Biochemist: The target is small ribosomal subunit protein uS10: MKGQRIRIKLQGFDYRVIDQSALEIVETAKRSGARVSGPIPLPTRVEKLSVNRSPHVDKKSMEQFETRTHKRLIDIIEPTAQTVDELKKLNLPSGVDITINV

The starting design is an 85-residue minibinder: SPYDARFRKVRLDFAVAGKNVSVILLLRRKKGTNKYRIVEIKDKSGNLTDGQKERIIKEVNTKPILFLDVIMRAIELIEEIIENQ

Structure prediction before any mutation:
Amino acid sequence: MKGQRIRIKLQGFDYRVIDQSALEIVETAKRSGARVSGPIPLPTRVEKLSVNRSPHVDKKSMEQFETRTHKRLIDIIEPTAQTVDELKKLNLPSGVDITINV
Amino acid sequence: SPYDARFRKVRLDFAVAGKNVSVILLLRRKKGTNKYRIVEIKDKSGNLTDGQKERIIKEVNTKPILFLDVIMRAIELIEEIIENQ
Repeated sequence: MKGQRIRIKLQGFDYRVIDQSALEIVETAKRSGARVSGPIPLPTRVEKLSVNRSPHVDKKSMEQFETRTHKRLIDIIEPTAQTVDELKKLNLPSGVDITINV
Repeated sequence: SPYDARFRKVRLDFAVAGKNVSVILLLRRKKGTNKYRIVEIKDKSGNLTDGQKERIIKEVNTKPILFLDVIMRAIELIEEIIENQ
């Protein structure tokens, strides 16, 4: 991990939670002396769902729901051991999904 | 169960010692805390034996720890294991 790039992709349904988490990661990494690129917004994934609200199906009674998955990309460039130690201490909320590329 | 709100999945993709490692960690949050343990490691890359996965789980799970702490310790152990193969 040290001397490499750590790429972190955050995603979730609540963009305010995602953006707050991204900010915490960026500030922590910068404070430790690492260079940081991002947070970069990636395209939002939109999914549409249709459900019947009645046990007796009537097409006019169907409801449509829409979900949005927001995504942010952060690159931490040349992280130090201090960078990793400080990131370990972050308390991220459960509404954030993470993918890490090293 | 994996559908409990206390479960979280993390995908890790990285290169070490000339190998591409791709794993999914399934984490479980300790009720009433923000601390986690690894429940399962799915190795999509075929670079870890069952015994090595059990070692990672045992060493990381000595106590519940913060979410990113679990992830970073898992990466460090996987790198160590593969570098020493």

How does it sit on the target?

Structural biologist: Every structure and outcome here is computed, not measured. The binder's first strand pairs with the target's last, through backbone hydrogen bonds from R11 and D13 to target I100 and V102. Binder R8 hydrogen-bonds to the preceding target loop. The binder's second helix lays F67, L68 and M72 against a largely hydrophobic patch that includes target V84, L87, L90, L92 and I98.

Biochemist: We'll call the best design so far the reference. Does the binder mutation I71->M improve on its affinity?

Structural biologist: No, predicted affinity is far poorer. I71, on the second helix, only grazes target I100, and the variant has no reliable pose. A longer, more flexible side chain may fit badly here.

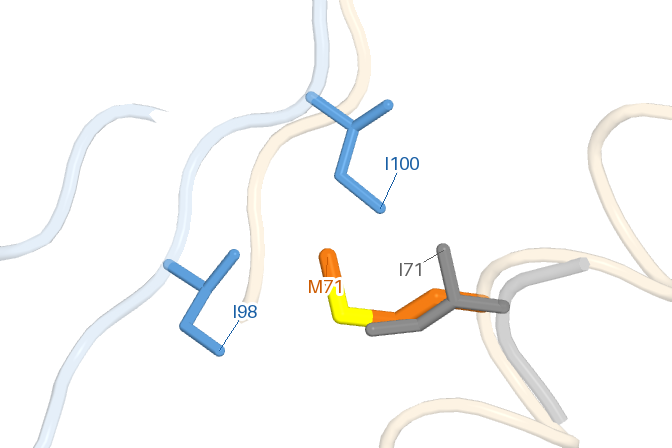
I71->M near target I98 and I100, with the old side chain gray, the new one orange and target residues blue. Dashes in these pictures mark polar contacts in a single prediction; the text goes by what most predictions agree on, which may be fewer bonds.

Biochemist: How would you rate L12->I: helpful, harmful or neutral?

Structural biologist: Neutral, as modelled. This strand position eases away from target I100 while binder I71 settles against it, perhaps compensating. We keep leucine.

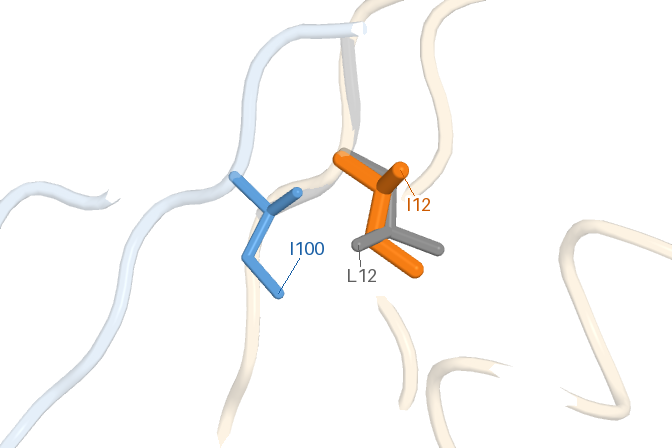
L12->I beside target I100.

Biochemist: Any binding benefit from K9->L + F14->Y?

Structural biologist: None, it's a large predicted liability. In the reference strand, K9 skims target I98 and F14 rests on target V102. The variant can't be placed confidently, and neither mutation can be blamed individually.

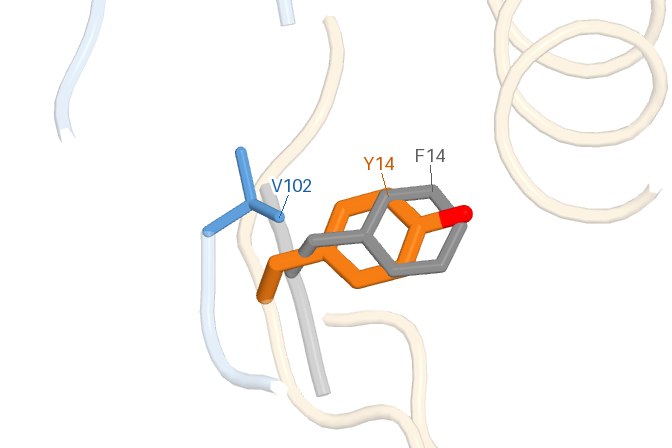
F14->Y beside target V102.

Biochemist: Could R8->F give a tighter hold?

Structural biologist: No, the computed hold is far looser, with no dependable pose. Arginine hydrogen-bonds to the backbone of target P93 and V96 and lies against S94. A phenyl ring cannot donate those bonds, which probably explains the loss.

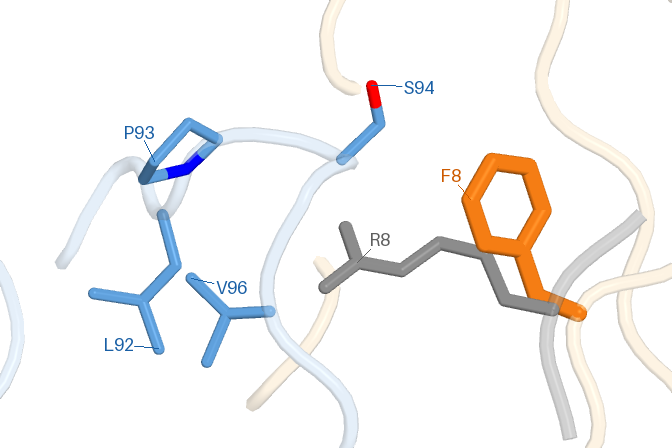
R8->F laid onto the reference pose, with target L92, P93, S94 and V96.

Biochemist: Would you expect R11->M to loosen the hold?

Structural biologist: Yes, it's predicted to loosen greatly, leaving the pose uncertain. R11 lies across target T99 and pairs with the backbone of target I100. Methionine could offer the same backbone bond, so arginine's charge or shape presumably matters.

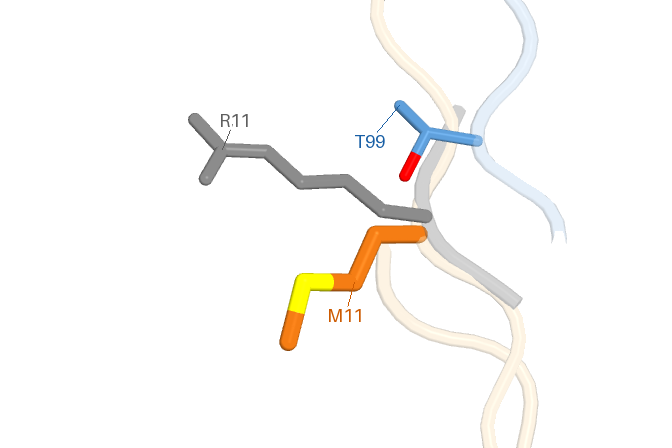
R11->M laid onto the reference pose, beside target T99.

Biochemist: Does the L12->F + D13->E variant bind less well than the reference?

Structural biologist: No, about as well in the prediction. F12 meets target I100 as leucine does, while E13 keeps the strand pairing and adds a hydrogen bond to target N101. Binder V10 also reaches target I98, but the extra contacts bring no net gain, so the reference stays.

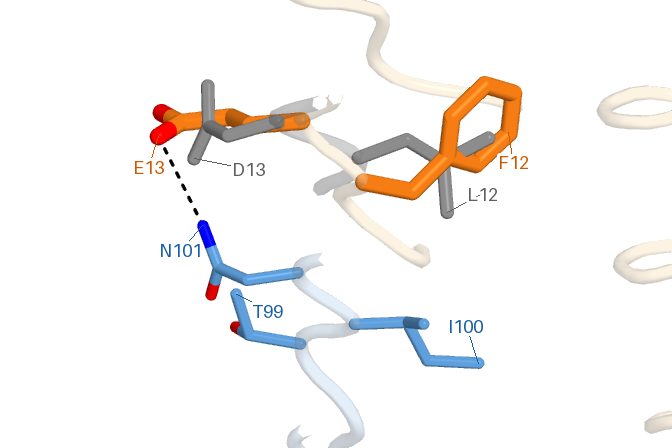
L12->F + D13->E with target T99, I100 and N101.

Biochemist: Does F67->V give better affinity?

Structural biologist: Yes, far better predicted affinity. Phenylalanine contacts target I98, whereas valine nestles against both L92 and I98. Binder I71 now packs against target I98 and I100, although the salt bridge from binder E76 to target K88 is lost. The smaller residue may let the helix seat more snugly. This becomes the reference.

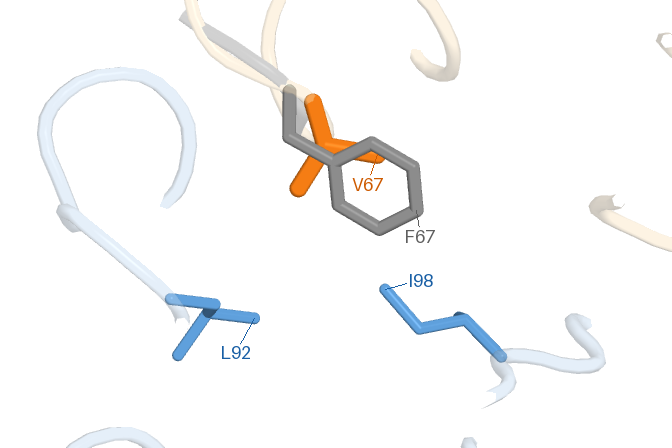
F67->V with target L92 and I98.

Biochemist: Does D13->H + I71->Y help, hurt or make no difference?

Structural biologist: It hurts modelled binding badly. H13 preserves its backbone bonds, and Y71 keeps the packing while hydrogen-bonding to target I98's backbone. Binder R11 gains a salt bridge to target D97 but loses its backbone bond to I98, and binder V67 loses I98 too. Tyrosine may crowd the site, though it isn't tested alone.

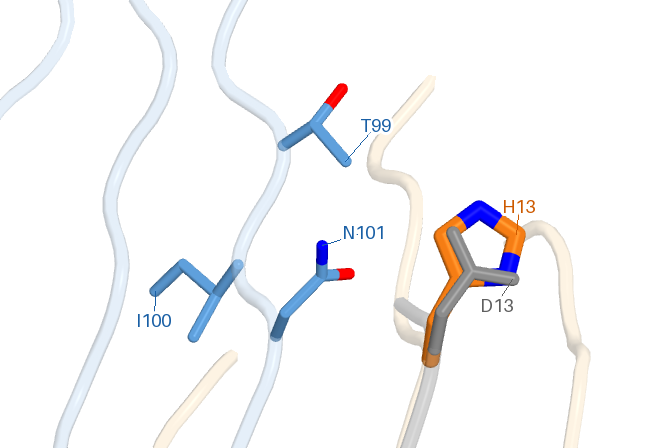
D13->H with target T99, I100 and N101.

Biochemist: Is there any benefit from R8->K + D69->E?

Structural biologist: None, the pair is a predicted liability. K8 bonds to the backbone of target S94 instead of P93, keeps V96 and forms a salt bridge with D97. E69 leans on target K88 as aspartate does, and binder E76 regains its bridge. However, binder R11 loses its backbone bond to target I98, suggesting that added charge pairs don't make up for disturbed backbone bonding.

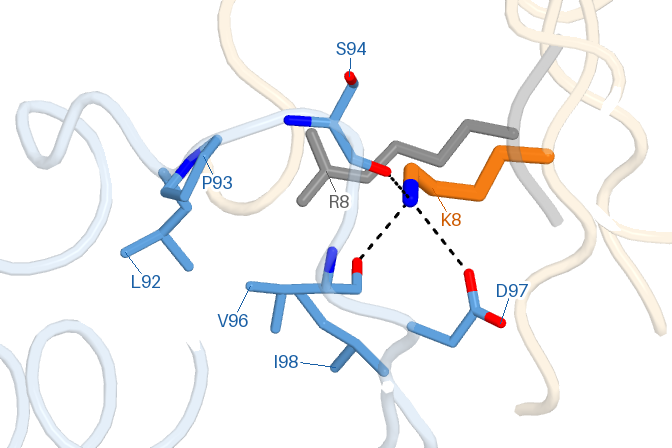
R8->K with target L92, P93, S94, V96, D97 and I98.

Biochemist: Could M72->Q + E79->Y tighten the grip?

Structural biologist: No, the expected grip is much looser, and no convincing pose emerges. In the reference helix, M72 covers target V84, L87 and K88, while E79 just brushes target M1. A polar amide may suit that greasy patch poorly, but the tyrosine could also contribute.

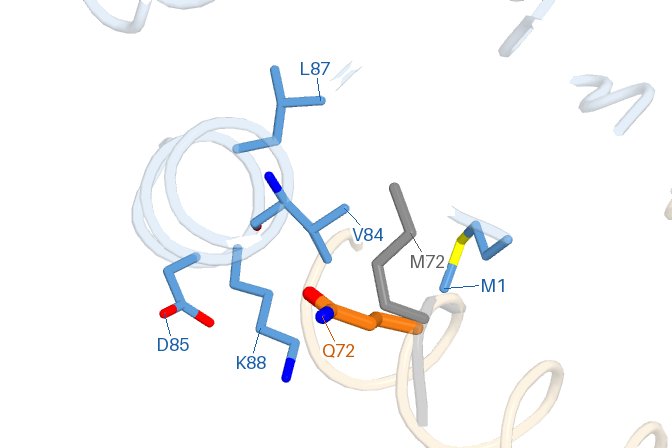
M72->Q laid onto the reference pose, with target M1, V84, D85, L87 and K88.

Biochemist: Would you expect D13->Q + D69->Y to weaken the hold?

Structural biologist: Yes, the computed hold weakens sharply. Q13 retains the strand pairing, Y69 still rests on target K88, and binder E76 regains its salt bridge to that lysine. The contacts don't explain the drop.

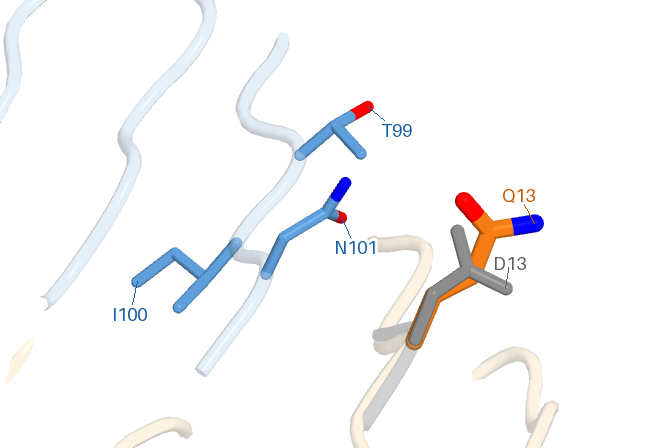
D13->Q with target T99, I100 and N101.

Biochemist: Does the F7->P + A15->L variant bind less well?

Structural biologist: No, it's predicted to bind better, and both mutations are carried forward. Loop position 7 has no consistent target contact either way, and strand position 15 still only grazes target V102. The contacts offer no explanation, though an effect on the binder's own shape is possible.

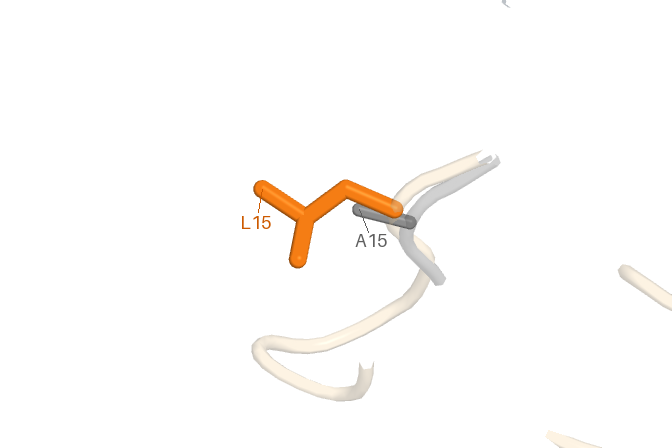
A15->L, with no target residue close enough to be drawn.

Biochemist: Does D13->T improve affinity over this new reference?

Structural biologist: No, predicted affinity is about equal, so aspartate stays. Threonine makes the same bonds to target I100 and V102, which use only the backbone.

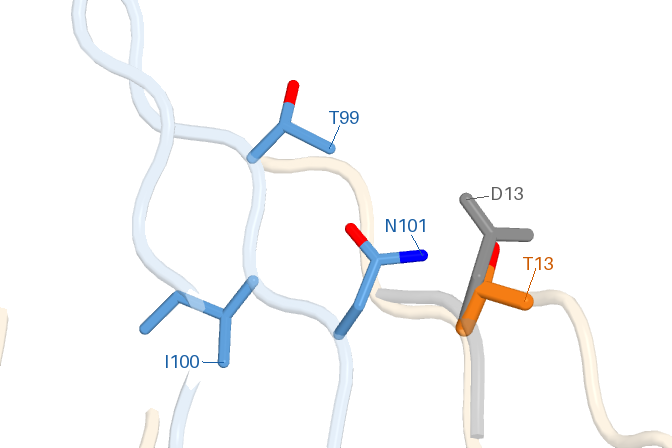
D13->T with target T99, I100 and N101.

Biochemist: How do you rate L66->Q + I71->W?

Structural biologist: Very harmful in the prediction, with no trustworthy pose. L66, in the loop before the second helix, lies against target K89 and N91, and I71 against target I98 and I100. Either lost hydrophobic packing at 66 or excess bulk at 71 could be responsible.

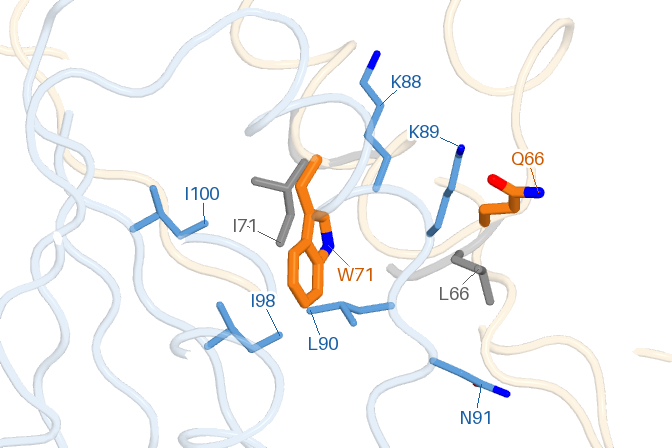
L66->Q + I71->W laid onto the reference pose, with target K88 through N91, I98 and I100.

Biochemist: Any gain in binding from L12->W?

Structural biologist: None, it's a major computed liability. L12 makes only glancing contact with target I100, and the variant's placement is uncertain. Since isoleucine and phenylalanine are tolerated in earlier variants, tryptophan may exceed the available room.

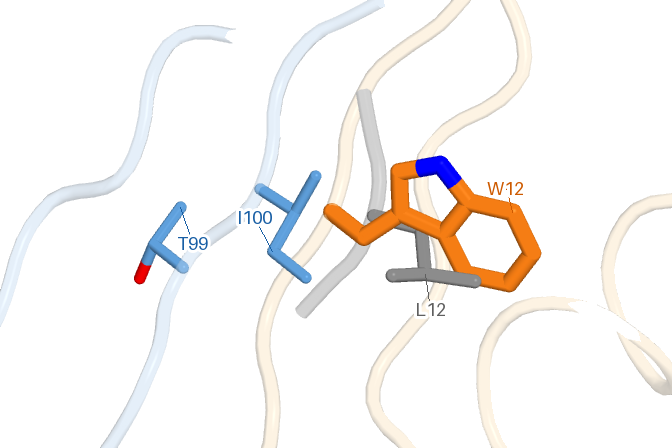
L12->W beside target T99 and I100.

Biochemist: Could D13->E + L15->F strengthen the hold?

Structural biologist: No, the modelled hold stays similar. E13 keeps the backbone pairing, and F15, like leucine, hardly reaches target V102. The reference is unchanged.

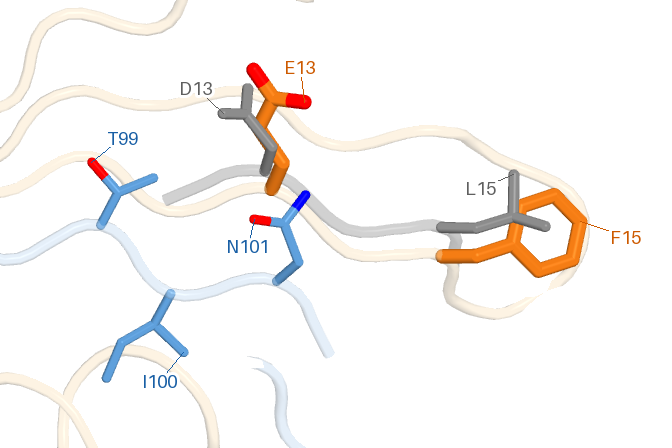
D13->E + L15->F with target T99, I100 and N101.

Biochemist: Would you expect L12->D + L66->F to loosen it?

Structural biologist: Yes, the predicted loss is large, and the pose is unresolved. The reference leucines sit near target I100 and against target K89 and N91, respectively. A charge beside hydrophobic I100 is plausibly costly, but the ring at 66 may share the blame.

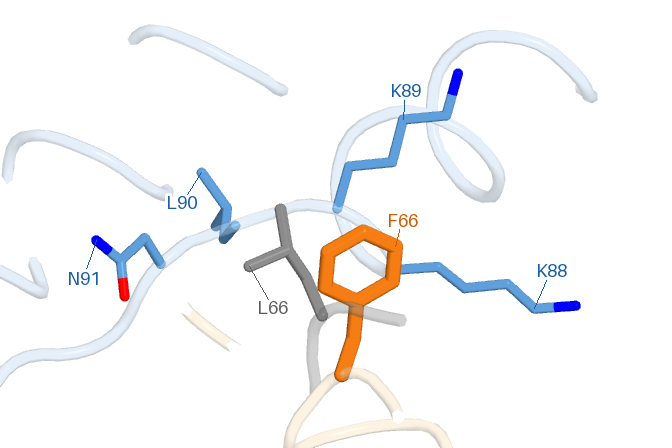
L66->F with target K88, K89, L90 and N91.

Biochemist: Does the L66->N variant bind less well than the reference?

Structural biologist: Yes, less well, as computed. Asparagine trades leucine's packing against target K89 and N91 for hydrogen bonds to the backbone of K88 and K89. Binder N34 also loses its bond to target L92's backbone. The new bonds probably don't repay the lost packing and the cost of shedding water.

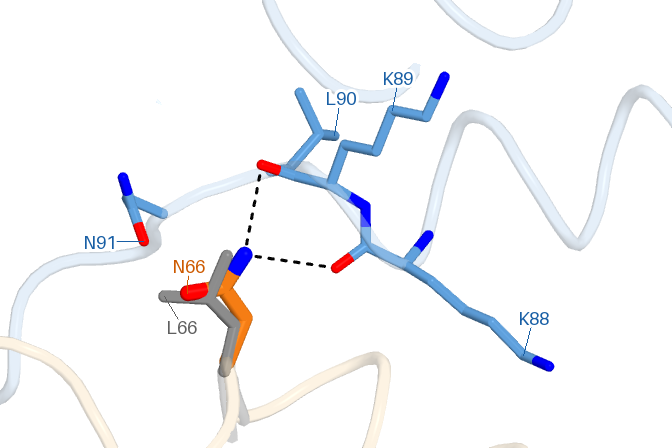
L66->N with target K88, K89, L90 and N91.

Biochemist: Does F14->V + M72->F give better affinity?

Structural biologist: Yes, better predicted affinity, and both are kept. V14 still contacts target V102. F72 retains methionine's contacts with target V84, L87 and K88 and extends to M1 and I6. Binder D13 now touches and hydrogen-bonds to target N101, and binder I75 reaches target V102. The ring may fill the patch while valine makes room nearby, but their contributions can't be separated.

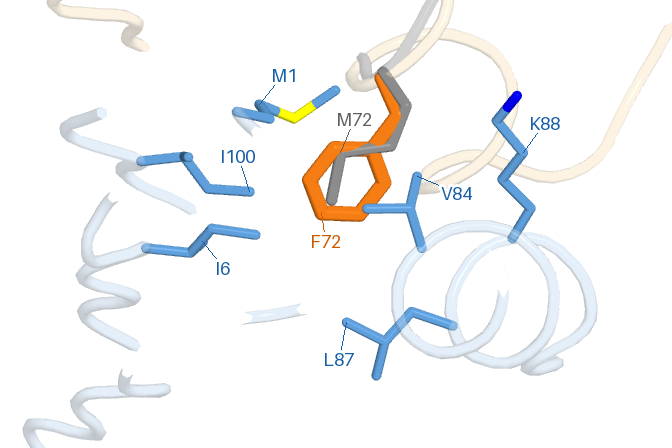
M72->F with target M1, I6, V84, L87, K88 and I100.

Biochemist: Which design ranks best overall?

Structural biologist: That last variant, carrying F7->P + F14->V + A15->L + F67->V + M72->F. It ranks far above the start, with a confidently predicted interface. Its sequence is: SPYDARPRKVRLDVLVAGKNVSVILLLRRKKGTNKYRIVEIKDKSGNLTDGQKERIIKEVNTKPILVLDVIFRAIELIEEIIENQ

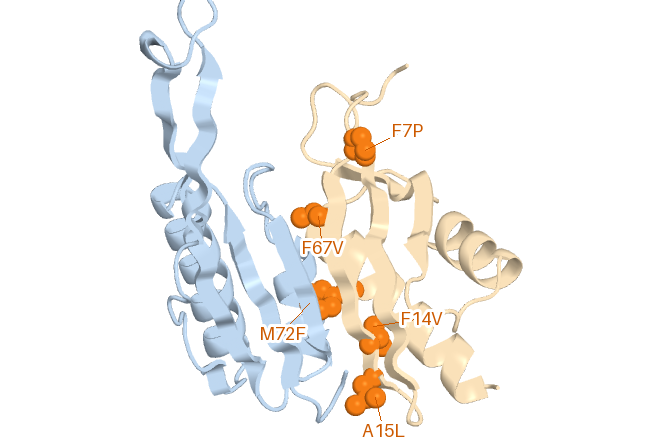
The final complex, with the target pale blue, the binder pale orange and side chains that differ from the start as orange spheres.

Biochemist: So what does this target want from a binder?

Structural biologist: The predictions favor a paired strand beside a closely fitted hydrophobic helix. Binder positions 11, 13 and 15 bond to the backbone of target I98, I100 and V102. Arginine is preferred at 11, and at 8, where it grips the target loop's backbone. Position 13 accepts aspartate, glutamate or threonine, while 12 suits a hydrophobic residue smaller than tryptophan.

On the helix side, they favor leucine at loop position 66, a small valine at 67, isoleucine at 71, and phenylalanine at 72 together with valine at 14. Binder L68 and N34 also make contacts, though neither is varied. The predictions argue against larger side chains at 71 and a polar one at 66 and, less certainly because those mutations come in pairs, against polarity at 12 or 72. Extra hydrogen bonds and salt bridges are no assurance of better predicted binding, and snug nonpolar packing appears to count for more.